# Nanobody swaps against a bacterial KTSC domain-containing protein

Target: MKPYKNISGKSGVIAYEIRERSIVVVFVGGDSYLYDYVRTGKREVEKMKELALQGWGLATYISMHVKDRYAQKIAG

Starting nanobody (the binder), numbered sequentially: QVQLVESGGGSVQPGESLRLSCQASGRISNLFLMAWYRQAPGKQRELVARIFNDGLINYGDSAWGRFTISRDNTRNTVYLQMTSLNVEDTAVYYCNGIRIRTSGSITVNYYWGRGTQVTVSS

In silico complex, binder last:
Amino acid sequence: MKPYKNISGKSGVIAYEIRERSIVVVFVGGDSYLYDYVRTGKREVEKMKELALQGWGLATYISMHVKDRYAQKIAG
Amino acid sequence: QVQLVESGGGSVQPGESLRLSCQASGRISNLFLMAWYRQAPGKQRELVARIFNDGLINYGDSAWGRFTISRDNTRNTVYLQMTSLNVEDTAVYYCNGIRIRTSGSITVNYYWGRGTQVTVSS
Repeated sequence: MKPYKNISGKSGVIAYEIRERSIVVVFVGGDSYLYDYVRTGKREVEKMKELALQGWGLATYISMHVKDRYAQKIAG
Repeated sequence: QVQLVESGGGSVQPGESLRLSCQASGRISNLFLMAWYRQAPGKQRELVARIFNDGLINYGDSAWGRFTISRDNTRNTVYLQMTSLNVEDTAVYYCNGIRIRTSGSITVNYYWGRGTQVTVSS
């Protein structure tokens, strides 16, 4: 689990964990989601990994392109 | 469980400085991040600054380069150094801590202090 840089200072994402075929994203307020190749899609998951490492645009990408297509909501 | 206790608040005149402290009852090294929020009367709580366990820092808009967050793991304490205070900085300042556990299921816990009042008036 790594801190999200949040270069804009405006993102609701606080942390992420990159896995081979998935990514976990943790939001302010304690909600977290697993996005995998099956439910979310390989292209989207790999783009999310890039944005997570860059620290900019991840929340916007999820909102615009991924929406509710997570594999699992992780309880906080 | 972690308890957070803020101190260092008080009344000051515009242009003066204050240093807030937040001491944790548990090991601060187990927290993924610690943060300062503030809430003025009639306003929503807003982020002032946060510091992650790896040393990454985010500042909220209200800080404007005037505030500095730091941590001392030896004393289990996080600080907010506030300079060039103005009336708009009058608020209750809250300490926040977040723990993330990844053994098995991911669990996120957050902790809040009771707050410390900062009042800036001439």

All structures and binding outcomes here are computed predictions, not assay measurements.

## Round 1: L33->M

Binder L33, in CDR1, only grazes target I14. In the modelled complex, the variant binds more favorably than the starting design and becomes the running best. M33 packs against I14, as binder F52 now does too. The longer, flexible side chain probably reaches this hydrophobic residue more easily.

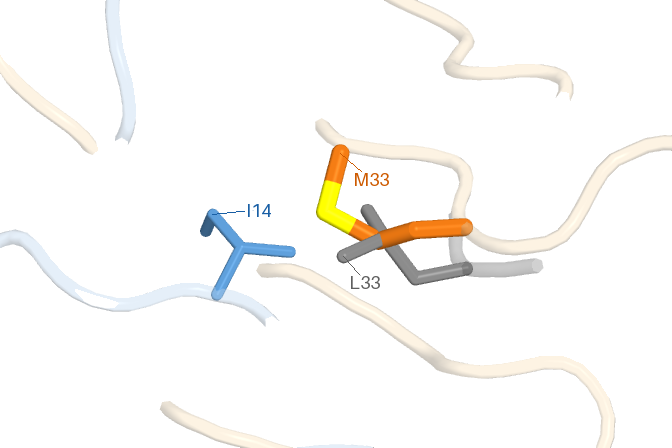
L33->M beside target I14, with the old side chain gray, the new one orange and target residues blue. Dashes in these pictures mark polar contacts in a single prediction; the discussion ignores those that don't recur across predictions.

## Round 2: I100->Y

In CDR3, I100 rests on target M1. The change is predicted to hurt and is dropped. The variant cannot be placed confidently, so its contacts are unknown; a large aromatic ring may fit poorly beside the methionine.

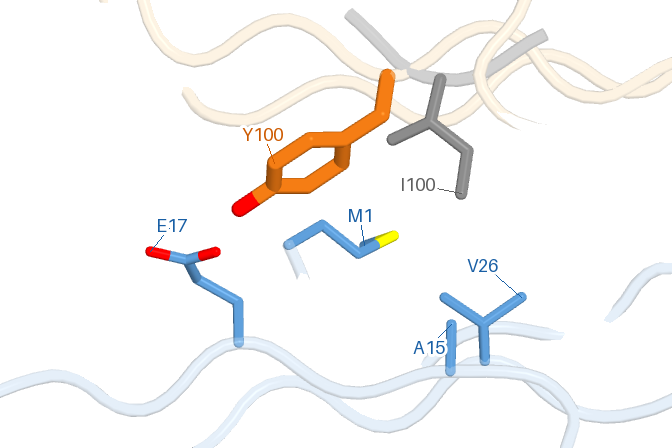
I100->Y with target M1, A15, E17 and V26.

## Round 3: F32->Y

CDR1 residue F32 lies against target M1, K2, P3 and A15. Relative to the running best, predicted binding deteriorates sharply, and F32 stays. No reliable pose emerges. The added hydroxyl may be awkward to accommodate in this largely nonpolar patch, at least with the surrounding loops as they are.

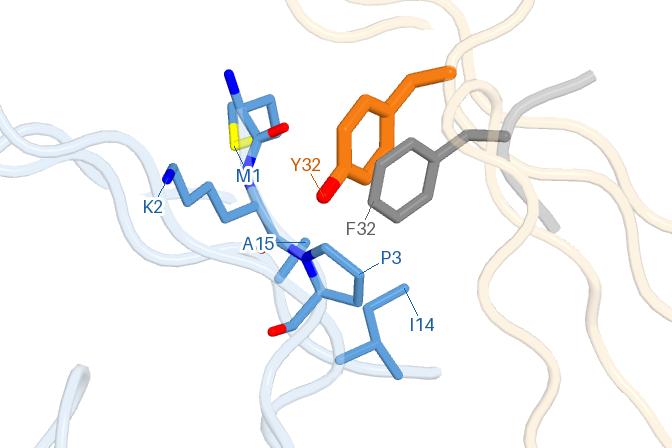
F32->Y with target M1, K2, P3, I14 and A15.

## Round 4: Y110->I

Y110, in CDR3, hydrogen-bonds to the backbone of target F27 and contacts G30. With this swap, affinity is expected to rise, making the variant the running best. I110 covers target G29 and G30. Binder V108 moves from target V26 to G30, and binder T102 packs on target M1. Glycines leave their backbone exposed, and a close aliphatic fit there may outweigh the lost hydrogen bond.

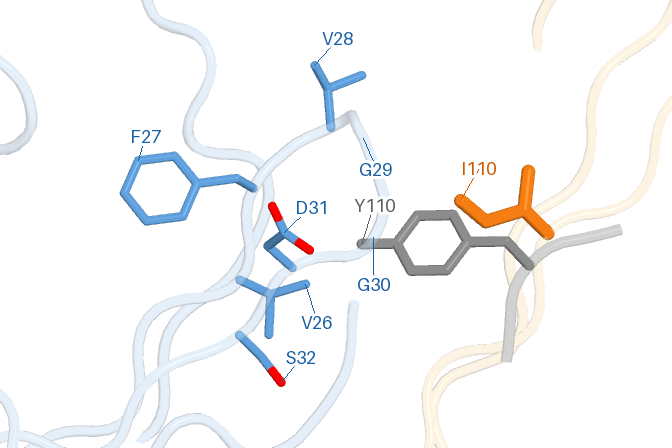
Y110->I along target V26 to S32.

## Round 5: F32->Y, I106->V

F32 contacts target M1, K2, P3 and A15, while I106, in CDR3, contacts target M1, V24 and I74. The model says the pair greatly weakens the interface, and neither swap is kept. The pose is uncertain. Tyrosine is the likelier cause, given its result alone in round 3.

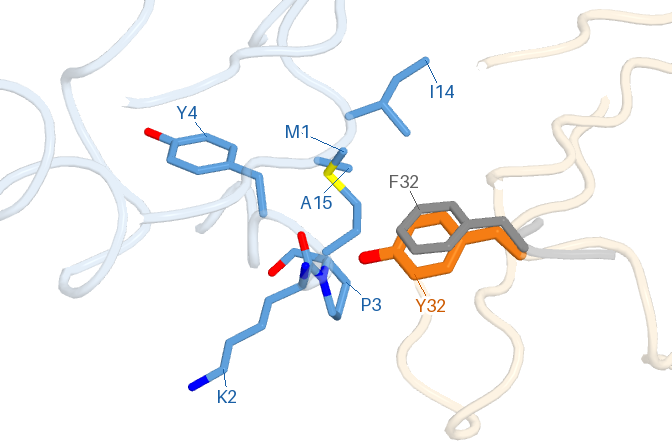
F32->Y with target M1 to Y4, I14 and A15.

## Round 6: D54->Y, L56->G, N58->S

In CDR2, D54 touches target P3, L56 leans on K5, and N58 hydrogen-bonds to the K5 backbone. The modelled variant binds far less favorably than the running best and is discarded. It has no dependable pose. Added bulk, lost packing and a shorter hydrogen-bonding side chain could each contribute, but their effects cannot be separated.

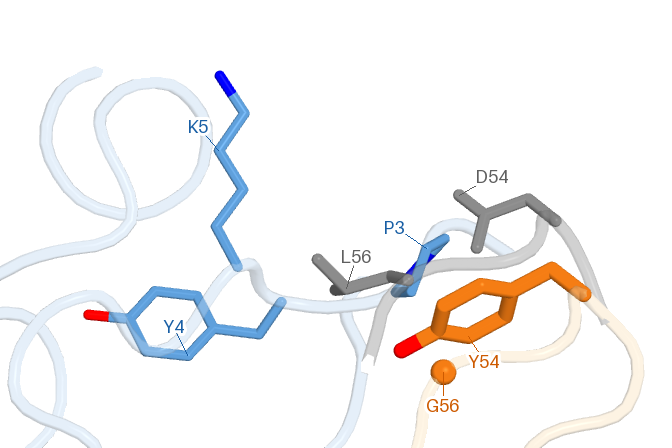
D54->Y and L56->G with target P3, Y4 and K5.

## Round 7: I106->V

I106 sits against target M1, V24 and I74. The change seems to do little to predicted binding, so the running best stands. V106 retains M1 and I74 but loses V24, suggesting that isoleucine's extra carbon is dispensable.

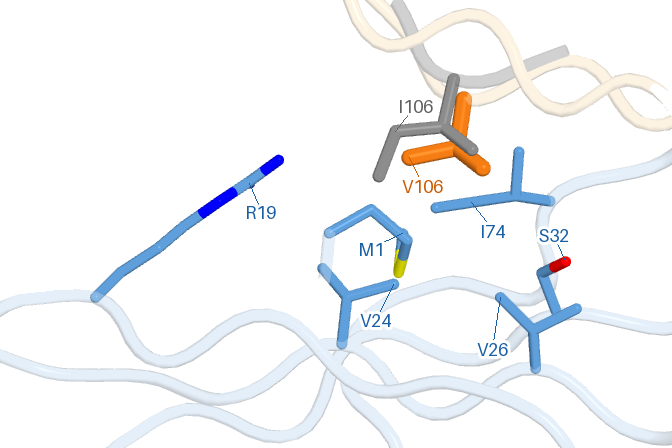
I106->V with target M1, V24, I74 and nearby residues.

## Round 8: I98->L

CDR3 residue I98 packs against target I14. Predicted binding remains about the same, and the swap is not adopted. L98 only brushes I14, and binder T102 leaves target M1. Binder R50 now packs on I14, which may compensate.

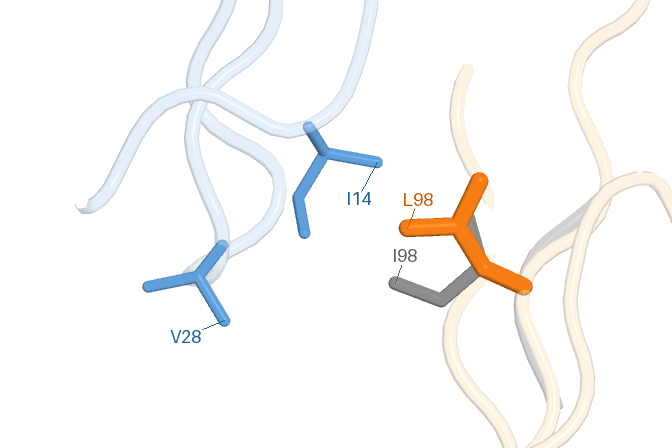
I98->L with target I14 and V28.

## Round 9: L56->I

L56 rests on target K5. Should the binder carry isoleucine here, its affinity is predicted to fall, so leucine stays. I56 loses K5 and only skims target P3. In this pose, branching nearer the backbone probably limits its reach toward the lysine.

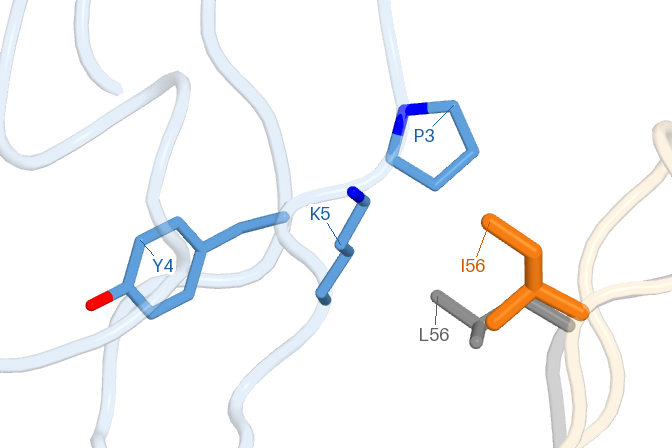
L56->I with target P3, Y4 and K5.

## Round 10: M33->L, G104->S

By now M33 has no steady target contact, and neither does G104 in CDR3. The model says the pair strengthens the interface, giving a new running best. The restored L33 packs on target I14, while S104 makes no lasting contact. Binder I100 loses target V26, and binder I110 loses G30. Serine might steady the loop, but neither swap is isolated and the contacts do not clearly explain the gain.

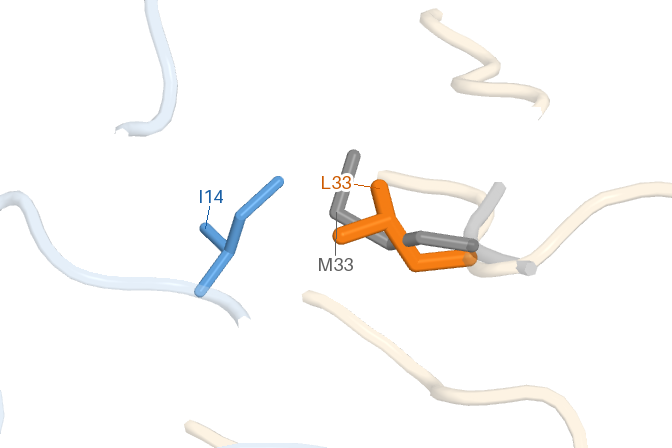
M33->L beside target I14.

## Round 11: R50->L, I98->L, I106->V

R50, in CDR2, lightly touches target N6, I14 and V28. I98 packs on target I14, and I106 on M1, V24 and I74. In the computed complex, the variant binds more favorably and becomes the running best.

The pose shifts: L50 takes over target I14, L98 moves to G30, and V106 meets E17 and V24. Framework Y37 gains packing on target V28 and G29, plus a hydrogen bond to the G29 backbone. Binder F32 gives up target K2 and P3, and binder L33 leaves I14. Leucine plausibly suits I14 better than charged arginine does. The other two swaps were neutral singly, but R50->L is never tried alone, so the credit belongs to the combination.

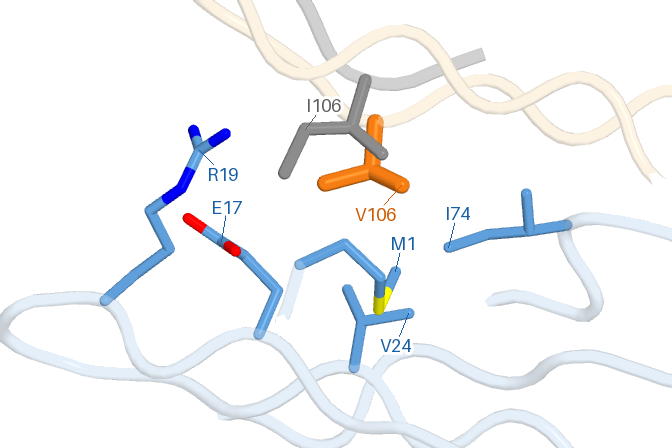
I106->V with target M1, E17, R19, V24 and I74, the old binder overlaid on the new pose.

## Round 12: F32->Y

F32 now contacts target M1 and A15. The change is predicted to hurt badly and is rejected. Y32 keeps both contacts and adds a hydrogen bond to the M1 backbone, while binder V106 trades target E17 for I74. These contacts do not explain so large a loss.

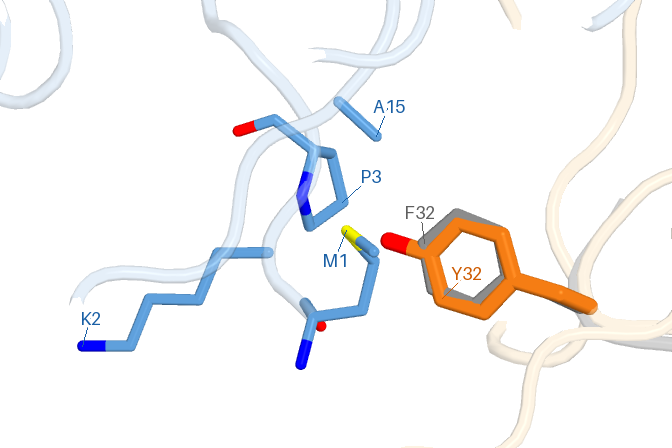
F32->Y with target M1, K2, P3 and A15.

## Round 13: L56->I

In the shifted pose, L56 lies on target P3. Predicted binding is essentially unchanged, and the running best stands. I56 also packs on P3. The proline ring apparently accepts either isomer, whereas the earlier K5 contact favored leucine.

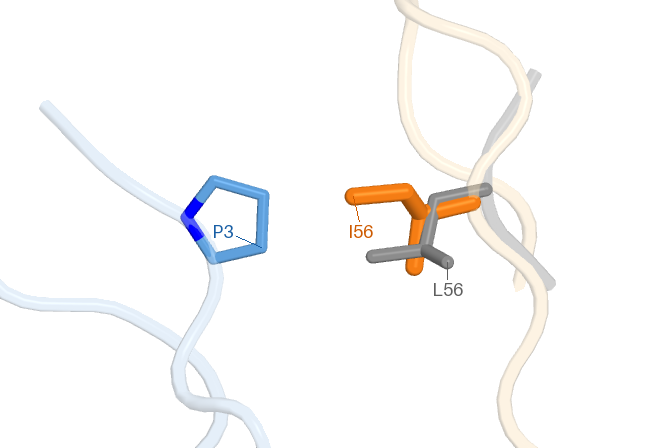
L56->I beside target P3.

## Round 14: F52->K, N96->Q, I100->W

F52, in CDR2, covers target P3. In CDR3, N96 hydrogen-bonds to the target G29 backbone and I100 contacts M1. With these swaps, affinity is expected to fall steeply, and none is retained. No trustworthy pose is found. Charge against the proline, a longer amide and a bulky ring near M1 are all possible causes.

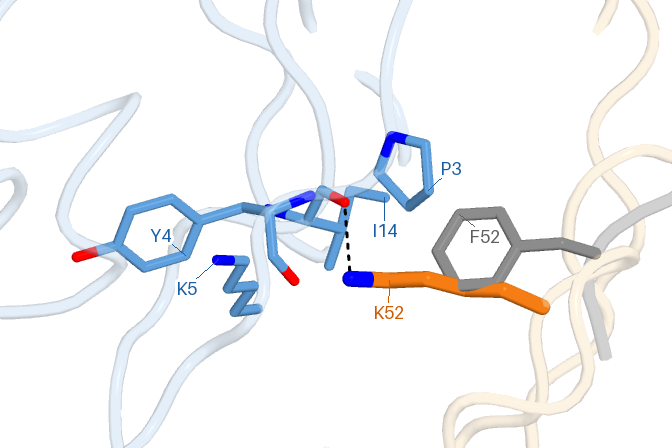
F52->K with target P3, Y4, K5 and I14.

## Round 15: F32->V, T102->Y, T107->V

F32 contacts target M1 and A15. In CDR3, T102 packs on target M1 and E17, and T107 grazes I74. The model says the swaps severely weaken the interface, so they are dropped. The pose is unresolved. Shrinking one partner of M1 while enlarging another may spoil the fit, though no single swap can be blamed.

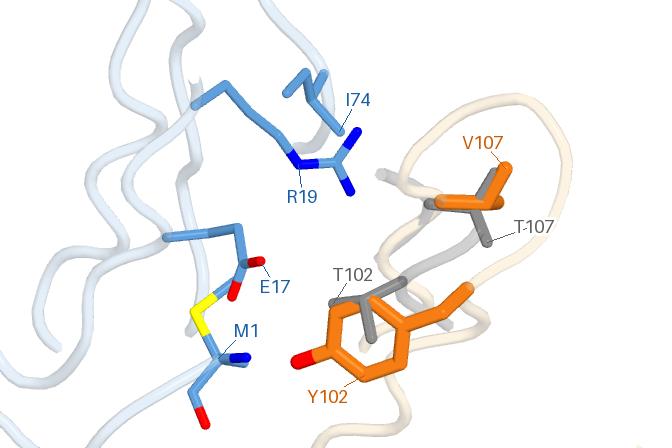
T102->Y and T107->V with target M1, E17, R19 and I74, the variant overlaid on the earlier pose.

## Round 16: L50->Q

L50 packs against target I14. The modelled variant binds much less favorably than the running best, and leucine stays. It cannot be positioned with confidence. A polar amide is probably a poor partner for isoleucine, consistent with a preference for a nonpolar side chain here.

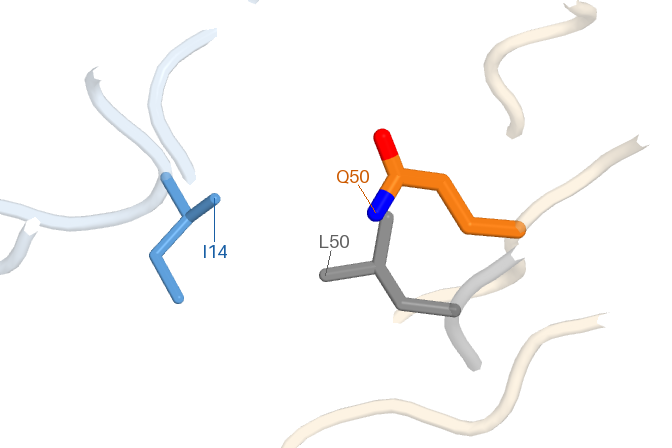
L50->Q beside target I14.

## Round 17: N30->D, F32->Y, S105->G

N30, in CDR1, has no steady contact, F32 touches target M1 and A15, and S105, in CDR3, brushes target R19. Together the changes seem to do little to predicted binding, and they are not carried forward. Y32 repeats its round 12 contacts, D30 stays free, and G105 still brushes R19. Binder V106 gains target I74, binder T102 loses M1, and the backbone of binder S103 loses its hydrogen bond to R19. One or both accompanying swaps apparently offset the cost of tyrosine, but the contacts do not show how.

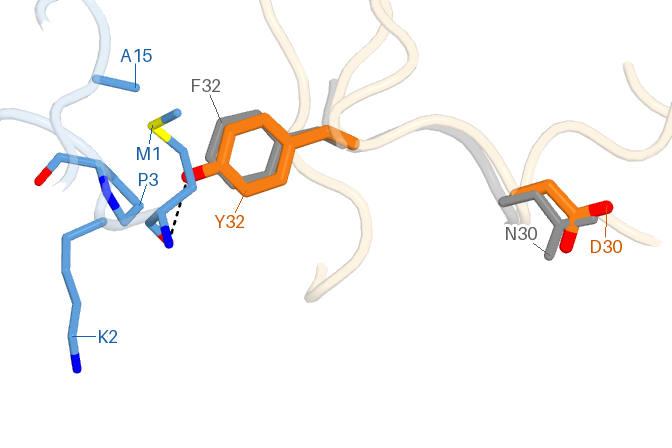
F32->Y and N30->D with target M1, K2, P3 and A15.

## Round 18: L98->I

L98 lies on target G30. Relative to the running best, predicted binding deteriorates, and leucine is kept. I98 still contacts G30, but binder T102 loses target M1. In this pose, beta-branching may nudge the rest of CDR3 out of place.

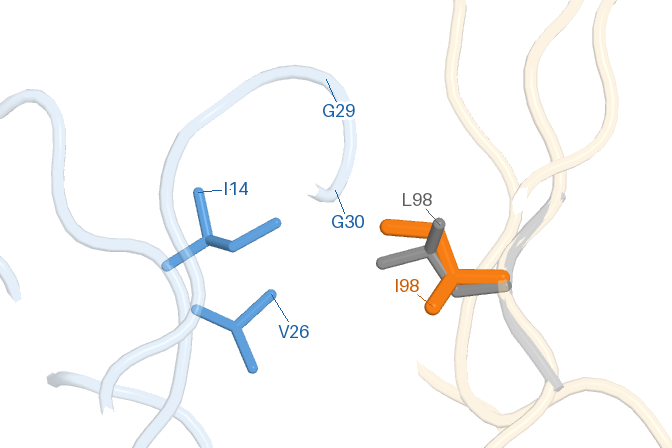
L98->I with target I14, V26, G29 and G30.

## Final design

The overall best is the round 11 design, carrying R50->L, I98->L, G104->S, I106->V and Y110->I. Its interface is confidently modelled, and it is predicted to bind far better than the start.

Final sequence: QVQLVESGGGSVQPGESLRLSCQASGRISNLFLMAWYRQAPGKQRELVALIFNDGLINYGDSAWGRFTISRDNTRNTVYLQMTSLNVEDTAVYYCNGLRIRTSSSVTVNIYWGRGTQVTVSS

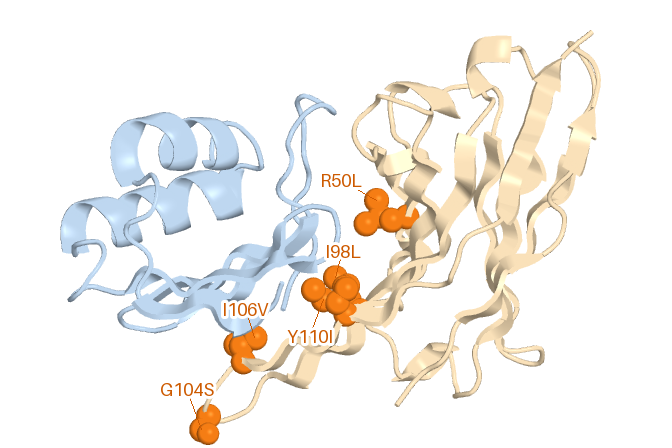
The final complex, with the target pale blue, the binder pale orange and side chains differing from the start as orange spheres.

## What the predictions favor

The predictions favor nonpolar cover for the target's N-terminus and I14. Binder F32 and the compact I100 and T102 surround target M1, F52 and an aliphatic residue at 56 cover P3, and L50 meets I14.

The target's G29 and G30 turn takes backbone hydrogen bonds from binder Y37 and N96, and packing from L98, I110 and W112. Small binder valines complete the surface, V106 on target E17 and V24, and V108 on S32, I74 and A75. The binder backbone at S103 and S104 hydrogen-bonds to target R19, and binder D61 forms a salt bridge with target K10.

On the binder, the predictions argue against a polar residue at 50, a large aromatic at 100, isoleucine at 98 in the final pose, and tyrosine at 32 without compensating swaps. Even conservative swaps are best rechecked whenever the pose moves.